Nanobody mutations against Ribonuclease P protein component 2

The target is Ribonuclease P protein component 2 from Candidatus Bathyarchaeota archaeon: MSFSIFSDGVFNEKEVQDAVMESILQLYGLKGLSLIAPTLIEFDEKDQRGIIRCNHSYLRLMRASLAYVTSIRGSGASIIVKKVSGTIKSLKS
The starting binder is a nanobody: QVQLVESGGGLVQPGRSLRLSCAASGYTISRYFMAWYRQAPGKQRELVASISTDGRPYYADSVKGRFTISRDNGKNTVYLQMNSLKPEDTAVYYCNVVLKGYWGQGTQVTVSS

This is the structural model for those sequences.
């Protein structure tokens, strides 16, 4: 799935990774992390957009984890899912 | 090339301890969550422990209180201290860079009387 960050702040890949990981762990713990199996494929710091892959059977949990994020590095932020697809090519069109 | 190399596995009796190491090369792990997984023959790989970038540990219920995950970012290495080992802990243990999909080749741990 592709996503963008809506915030007054600008964040690097590590900060986005930390926010996503903390959300997954807070909501679903280690078992949820193992089931979702997320991979951050890319994050564009200039455009504040990225691509994250997960186990499609747990897509709803992945989306809930992204929606649960309300701040990144102490700044208010939302993660907005733009597109859901099985291929990276389709996500970038 | 990114490499993760696990070591420290072996055959031990129940109740004994092992310390696993995961040395990374070609990739600096200090900015990433790290994890240990295990896989027993014929079973799905399960997440055992994870450690945040600032050193906060997370454990599966089956190992909580017995296993300790730690990291030494200066050595680009993650550890798993395994105490009070049980036959159920028998598996190949893998380390992983979370969210990046980098995996080691694994180290065998066998707990048998």
């Amino acid at each position: 799935m592709s996503f963008s960050i809506f915030s007054d702040g600008v964040f690097n890949e590590k900060e986005v990774q930390d926010a996503v990981m903390e959300s997954i762990l807070q909501l679903y713990g280690l078992k949820g992390l193992s089931l979702i199996a997320p991979t951050l494929i890319e994050f564009d710091e200039k455009d504040q957009r990225g691509i994250i892959r997960c186990n499609h059977s747990y897509l709803r949990l992945m989306r809930a984890s992204l929606a649960y994020v309300t701040s990144i590095r102490g700044s208010g932020a939302s993660i907005i899912v733009k597109k859901v697809s099985g291929t990276i090519k389709s996500l970038k069109s | 090339q990114v490499q993760l190399v696990e070591s420290g596995g072996g055959l031990v009796q129940p109740g004994r301890s092992l310390r696993l190491s995961c040395a990374a090369s070609g990739y600096t792990i200090s900015r990433y969550f790290m994890a240990w997984y295990r896989q027993a023959p014929g079973k799905q790989r399960e997440l055992v422990a994870s450690i945040s970038t600032d050193g906060r540990p997370y454990y599966a219920d089956s190992v909580k209180g017995r296993f300790t995950i730690s990291r030494d970012n200066g050595k680009n290495t993650v550890y798993l201290q395994m105490n009070s080992l049980k036959p159920e802990d028998t598996a190949v243990y893998y380390c992983n860079v979370v969210l990046k999909g980098y995996w080691g080749q694994g180290t065998q741990v066998t707990v048998s009387s």
Structures and rankings here are all computed, resting on how a model judges each interface; nothing has been measured in a laboratory.

Problem: On the binder, numbered straight along its chain, Phe33 in CDR1 packs against the target's Asp18, Met21 and Leu25, while Tyr58 in CDR2 covers Leu25 and Leu30. What do Phe33→Trp and Tyr58→Trp do together?

Solution: The pair ranks better than the start and becomes the incumbent. Trp33 now covers the target's Gln17, Met21, Glu22 and Leu25 and hydrogen-bonds to Asp18, while its backbone bonds to Gln17. Trp58 keeps the contacts Tyr58 had. A larger ring that can also hydrogen-bond probably suits this mixed surface, though the round cannot divide the credit.

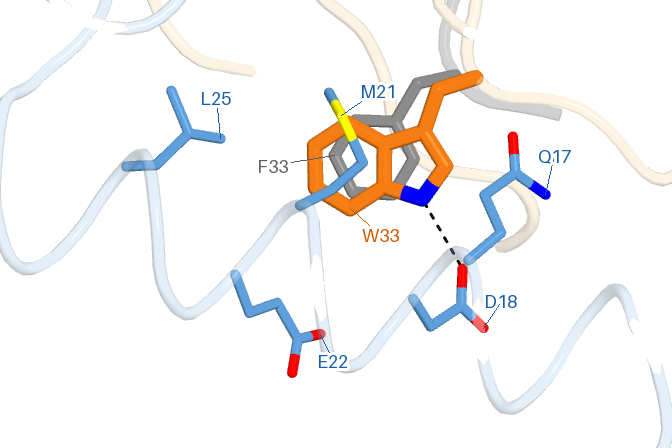
Phe33→Trp with the target's Gln17, Asp18, Met21, Glu22 and Leu25; the old side chain is gray, the new one orange and the target's residues blue. In every panel, a dashed line is a polar contact in that particular model; the discussion ignores those that don't recur across predictions.

Problem: Leu99 in CDR3 packs on the target's Gln17, Met21, Pro38 and Leu40, and its backbone pairs with that of Leu40. Tyr32 (CDR1) and Tyr59 (CDR2) make only light contacts, with Glu13 and Gln17 and with Leu30. What if the mutations are Tyr32→Arg, Tyr59→Phe and Leu99→Ala?

Solution: This ranks far worse, and the incumbent stays. The model finds no placement it trusts, so there are no new contacts to read. Alanine's small side chain would leave much of Leu99's greasy contact unfilled, a likely but unproven part of the loss.

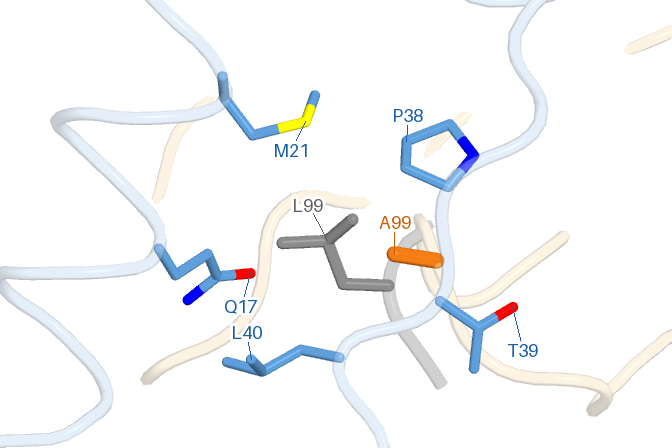
Leu99→Ala, laid onto the earlier design's pose, with the target's Gln17, Met21, Pro38, Thr39 and Leu40.

Problem: In the incumbent, Arg31 (CDR1) reaches the target's Gln17 through its backbone, Trp58 lies on Leu25 and Leu30, and Val98 (CDR3) touches Met21. How do Arg31→Thr, Trp58→Arg and Val98→Leu fare?

Solution: The trio ranks better and is carried forward. Thr31 keeps the backbone bond, Arg58 still covers both leucines, and Leu98 adds the target's Leu33 to Met21. The longer greasy side chain at 98 may help, but the three mutations arrive together.

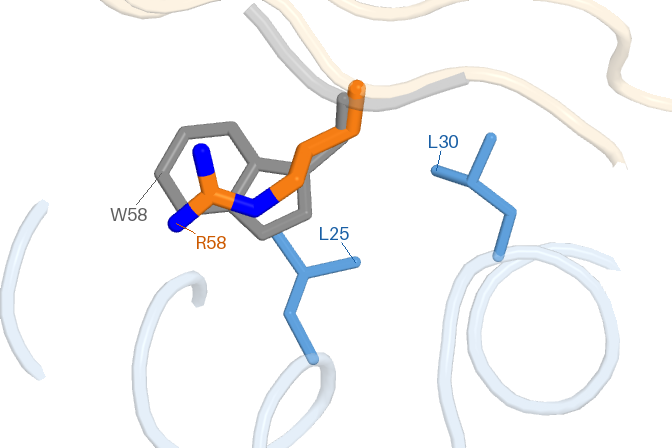
Trp58→Arg with the target's Leu25 and Leu30.

Problem: Tyr32 only grazes the target's Glu13 and Gln17. Does a single mutation, Tyr32→Ile, matter at so light a contact?

Solution: It does: the design ranks worse, and the incumbent is kept. Ile32 packs on Gln17, yet the backbone bonds from Thr31 and Trp33 to that same glutamine disappear, as does Trp33's packing on it. A purely greasy side chain is probably a poor match for such polar neighbors.

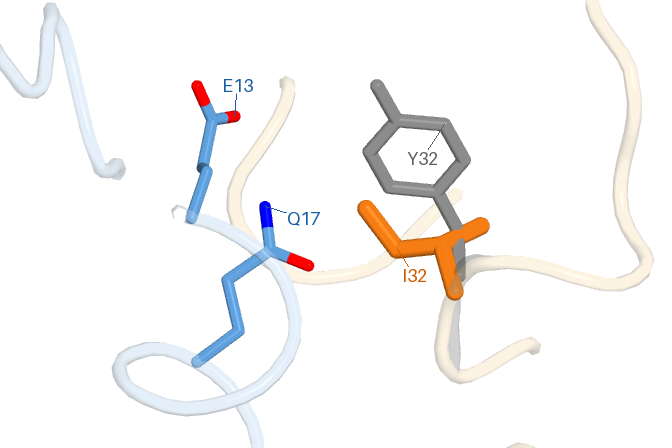
Tyr32→Ile with the target's Glu13 and Gln17.

Problem: Thr31 holds the target's Gln17 by its backbone, Ser50 in CDR2 lightly meets Leu30, and Arg58 covers Leu25 and Leu30. What follows from Thr31→Val, Ser50→Arg and Arg58→Glu?

Solution: The result ranks far worse, with no reliable pose, and is dropped. Neighboring Arg56 on the binder pairs with the target's Glu22, so a new negative charge at 58 may be unwelcome there. The other two mutations could share the blame.

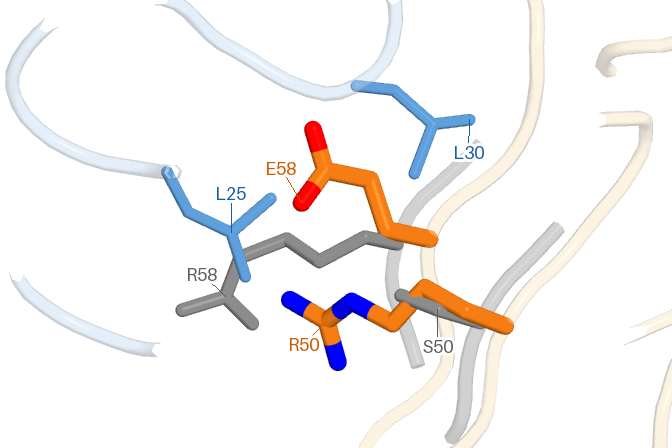
Arg58→Glu and Ser50→Arg with the target's Leu25 and Leu30.

Problem: Tyr32 still grazes Glu13 and Gln17, Arg58 still lies on Leu25 and Leu30, and Leu99 holds its greasy patch and its backbone pairing with Leu40. Can the interface take Tyr32→Ser, Arg58→Pro and Leu99→Val?

Solution: By prediction it cannot; the round ranks far worse and the incumbent stands. Val99 keeps the backbone pairing and still packs on the target's Gln17, Met21 and Leu40, but no longer on Pro38, perhaps because it is shorter. Pro58 keeps both leucines, Ser32 only brushes Gln17, and Trp33 loses its packing on Asp18. These modest changes do not fully explain so large a drop.

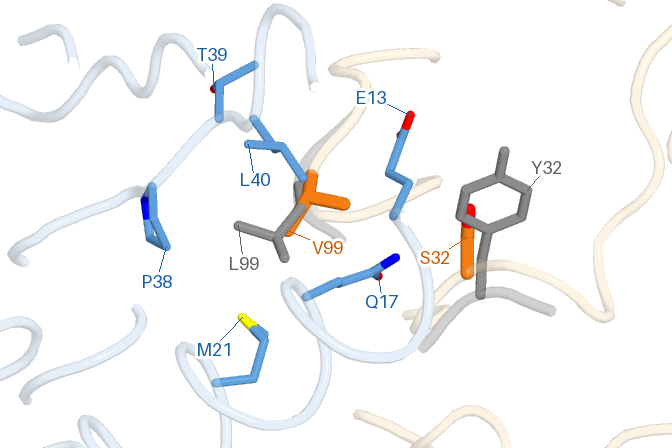
Leu99→Val and Tyr32→Ser with the target's Glu13, Gln17, Met21, Pro38, Thr39 and Leu40.

Problem: Thr53 in CDR2 packs on the target's Lys14 and hydrogen-bonds to it, Tyr59 lightly touches Leu30, and Leu98 packs on Met21 and Leu33. What do Thr53→Tyr, Tyr59→Thr and Leu98→Tyr bring?

Solution: A far worse ranking, and no pose the model stands behind. The incumbent remains. Two much bulkier side chains, at 53 and 98, may be hard to fit, but nothing here separates the three mutations.

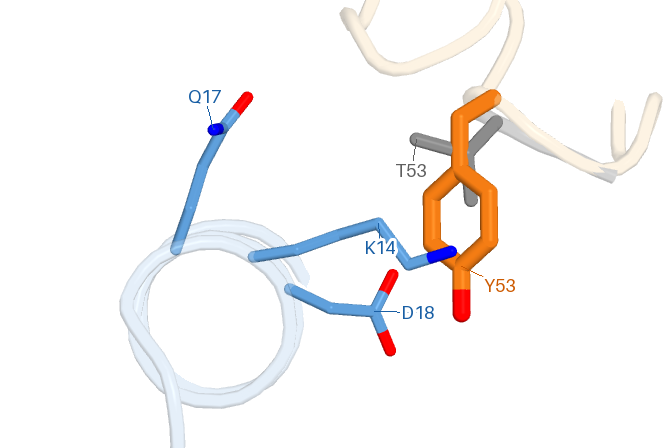
Thr53→Tyr with the target's Lys14, Gln17 and Asp18.

Problem: Suppose Tyr32, with its light touch on Glu13 and Gln17, and Leu99, with its wide contact and backbone pairing, both change: Tyr32→Phe and Leu99→Tyr. Does a ring serve at 99?

Solution: The design ranks far worse and is set aside. Tyr99 packs on the target's Gln17 and Leu40 only, losing Met21, Pro38 and the backbone pairing. Phe32 just brushes Gln17, and Arg58 comes away from Leu30. Tyrosine is probably too big for the space leucine fills.

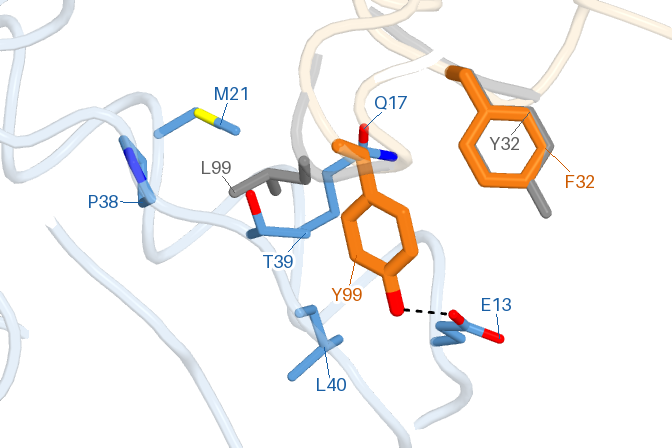
Leu99→Tyr and Tyr32→Phe with the target's Glu13, Gln17, Met21, Pro38, Thr39 and Leu40.

Problem: Ser50 makes one faint contact, with the target's Leu30. What does Ser50→Val change on its own?

Solution: It ranks better and becomes the incumbent. Val50 lightly touches Leu25, Leu30 and Leu33, even as Trp33 loses its packing on Asp18 and Leu98 its packing on Met21. A small greasy side chain likely suits this leucine-lined area better than a polar one, and here the mutation stands alone.

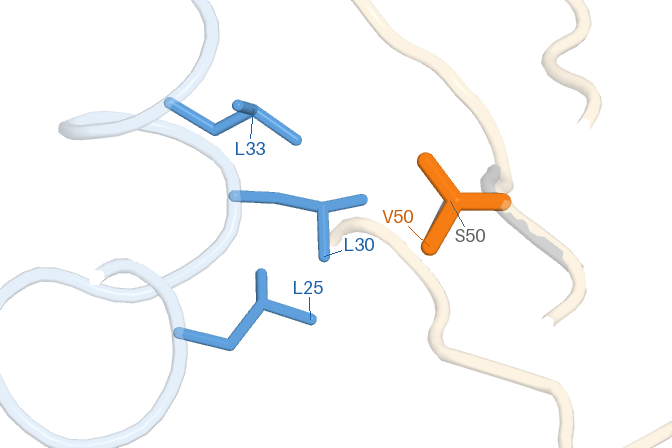
Ser50→Val with the target's Leu25, Leu30 and Leu33.

Problem: Trp33 packs on the target's Gln17, Met21, Glu22 and Leu25 and hydrogen-bonds to Asp18; Thr53 packs on Lys14. How do Trp33→Tyr and Thr53→Trp compare?

Solution: Together they rank worse, so the incumbent holds. Tyr33 bonds to Glu22 instead of Asp18 and loses its packing on Gln17 and Leu25, perhaps because its ring is smaller. Trp53 packs on Lys14 and Asp18 and bonds to the latter, and Leu98 regains Met21. Those gains leave the lower rank only partly explained.

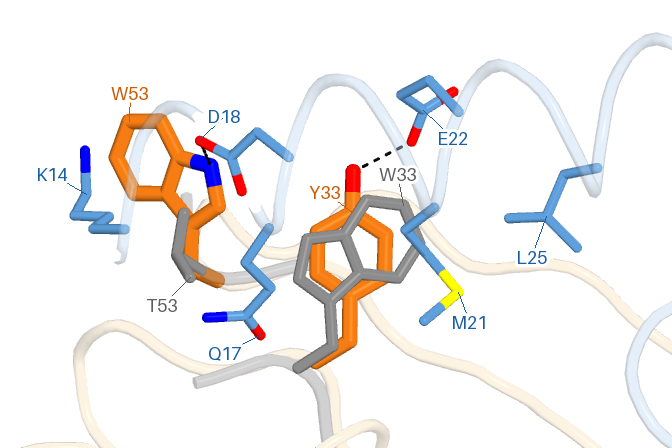
Trp33→Tyr and Thr53→Trp with the target's Lys14, Gln17, Asp18, Met21, Glu22 and Leu25.

Problem: Trp33 and Leu99 both cover wide stretches of the target, including Gln17 and Met21, while Tyr59 lightly meets Leu30. What becomes of Trp33→Asn, Tyr59→Ile and Leu99→Asn?

Solution: The design ranks far worse, without a dependable pose, and goes no further. Asparagine is small and polar, so it probably cannot replace the greasy cover at either 33 or 99.

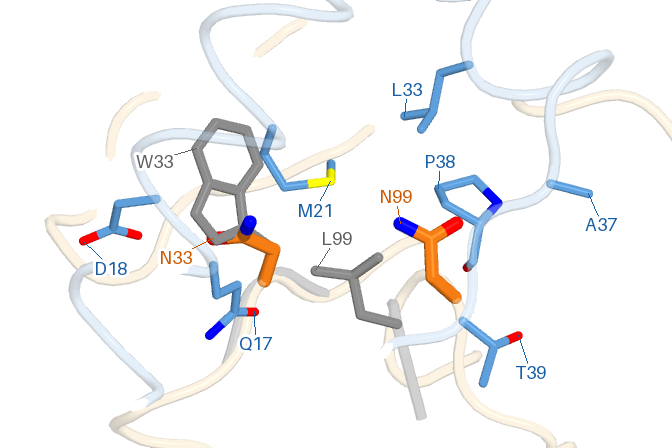
Leu99→Asn and Trp33→Asn, laid onto the earlier design's pose, with the target's Gln17, Asp18, Met21, Leu33, Ala37, Pro38 and Thr39.

Problem: Arg58 now forms a salt bridge with the target's Glu22 and packs on Leu30, and Tyr32 still only grazes Glu13 and Gln17. Are both needed, or will Tyr32→Gly and Arg58→Thr do?

Solution: The ranking is about the same, so the incumbent stays. Thr58 keeps Leu30 but not the salt bridge, and Gly32 barely meets Gln17. Trp33 loses its backbone bond to and packing on Gln17, and Thr31 its packing on Lys14; in return, Trp33 and Thr53 pack on Asp18, and Leu98 on Met21. Gains and losses may simply offset.

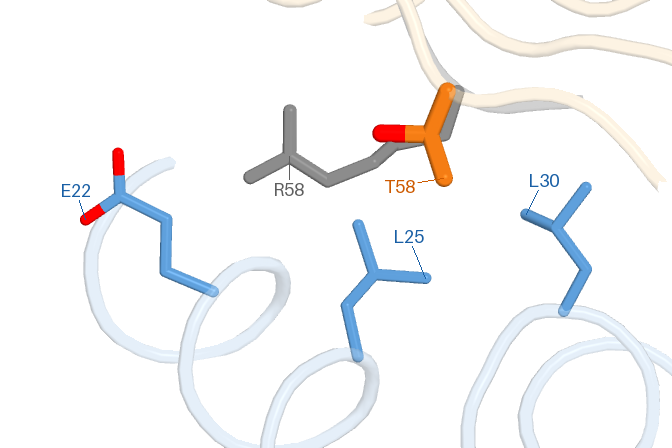
Arg58→Thr with the target's Glu22, Leu25 and Leu30.

Problem: Trp33 keeps its broad packing, its bond to Asp18 and its backbone bond to Gln17. What does Trp33→Tyr do with nothing else altered?

Solution: It ranks worse, and the tryptophan stays. Tyr33 packs on the target's Asp18, Met21, Glu22 and Leu25 and bonds to Glu22, but both contacts with Gln17 are gone. Tyr32 and Leu98 pick up packing on Gln17 and Met21. The smaller ring's lost reach may matter more than these gains.

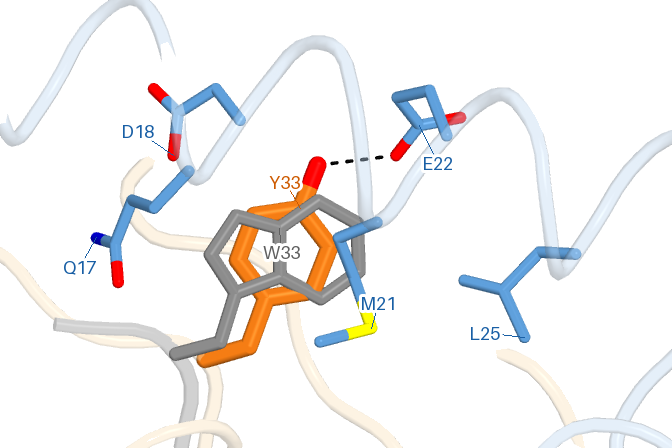
Trp33→Tyr with the target's Gln17, Asp18, Met21, Glu22 and Leu25.

Problem: Now the same Trp33→Tyr comes with Tyr32→Asn and Leu98→Ile. Tyr32 grazes Glu13 and Gln17, and Leu98 only lightly touches Gln17 and Met21. Does the company change the answer?

Solution: Yes. The trio ranks better and becomes the incumbent. Tyr33 makes the same contacts as when it was tried alone, Asn32 hydrogen-bonds to the target's Gln17, and Ile98 packs on Met21 and Leu33. A polar side chain facing a polar glutamine is a plausible help, but Asn32 and Ile98 are not tested apart.

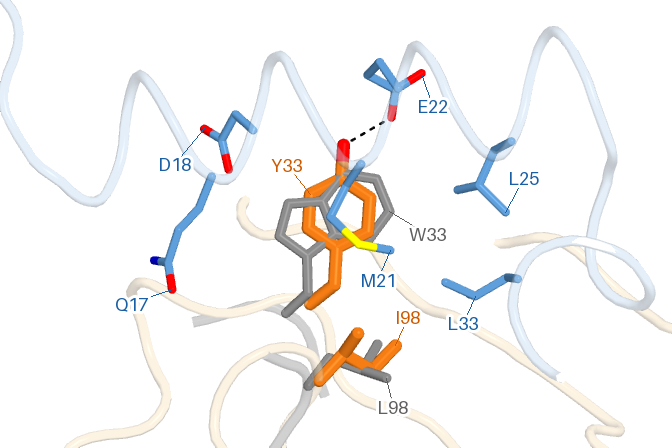
Trp33→Tyr and Leu98→Ile with the target's Gln17, Asp18, Met21, Glu22, Leu25 and Leu33.

Problem: Asn32 bonds to Gln17, Tyr33 packs on Asp18, Met21, Glu22 and Leu25 and bonds to Glu22, and Ile98 sits on Met21 and Leu33. What do Asn32→Glu, Tyr33→Arg and Ile98→Met do to that arrangement?

Solution: They rank far worse, the pose is no longer trustworthy, and the incumbent is unchanged. Arginine at 33 has no aromatic ring to lay over Met21 and Leu25, which may be one cause among three.

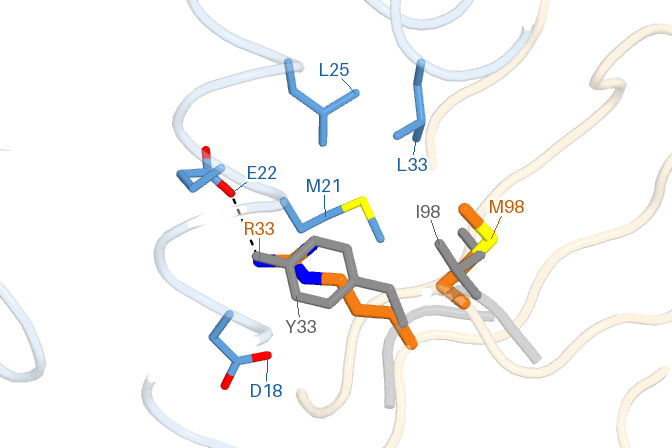
Tyr33→Arg and Ile98→Met with the target's Asp18, Met21, Glu22, Leu25 and Leu33.

Problem: Asn32 holds Gln17, Tyr59 lightly touches Leu30, and Leu99 keeps its packing and its backbone pairing with Leu40. How do Asn32→Glu, Tyr59→Phe and Leu99→Pro fare?

Solution: Far worse in rank, so the incumbent stands. Glu32 still bonds to the target's Gln17 and Phe59 still brushes Leu30. Pro99 packs on Gln17, Met21 and Thr39 but loses the pairing with Leu40; proline's rigid backbone is a likely reason. Thr31's backbone bond to Gln17 and Thr53's contacts with Lys14 and Asp18 vanish too.

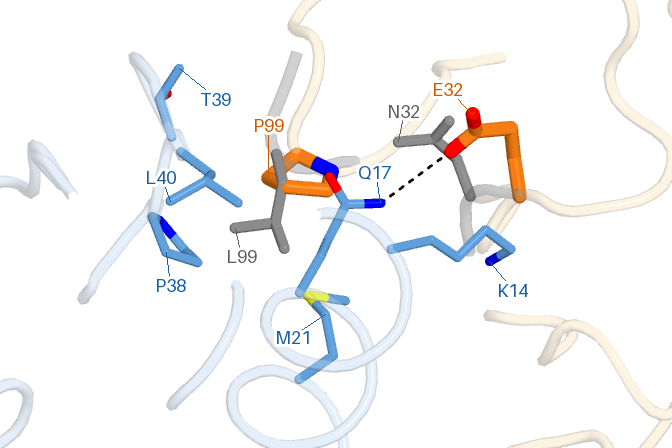
Leu99→Pro and Asn32→Glu with the target's Lys14, Gln17, Met21, Pro38, Thr39 and Leu40.

The best design overall is the one with Asn32, Tyr33 and Ile98, ranked far better than the start: QVQLVESGGGLVQPGRSLRLSCAASGYTISTNYMAWYRQAPGKQRELVAVISTDGRPRYADSVKGRFTISRDNGKNTVYLQMNSLKPEDTAVYYCNVILKGYWGQGTQVTVSS

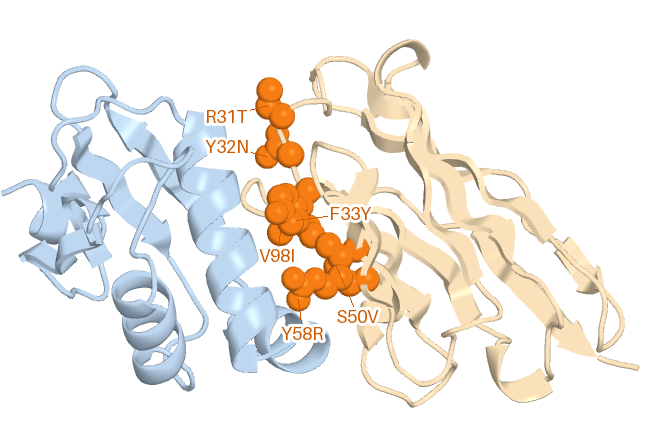
The whole final complex, with the target pale blue, the binder pale orange and the side chains that differ from the start shown as orange spheres.

What does this target want from a binder? The predictions favor greasy cover over its Met21, Leu25, Leu30 and Leu33, ringed by polar and charged partners. At 33 they favor an aromatic side chain: tryptophan outranks tyrosine when swapped alone, yet tyrosine sits in the best design beside Asn32 and Ile98. Position 98 suits leucine or isoleucine, and 50 suits valine, the clearest single gain. Leu99 looks hardest to replace: alanine, valine, tyrosine, asparagine and proline all appear in far worse rounds, though never alone.

At 32, asparagine fits beside Gln17, while isoleucine alone ranks worse. At 58, arginine can both cover leucines and pair with Glu22; threonine roughly holds level in company, whereas glutamate and proline appear only in far worse rounds. Thr53 is best left small, on the evidence of two mixed rounds. Arg56 and Lys100, never varied, form salt bridges with the target's Glu22 and Glu13 and are sensible to keep. What to avoid, as far as the predictions go, is small or polar replacements at 33 and 99, and negative charge at 58.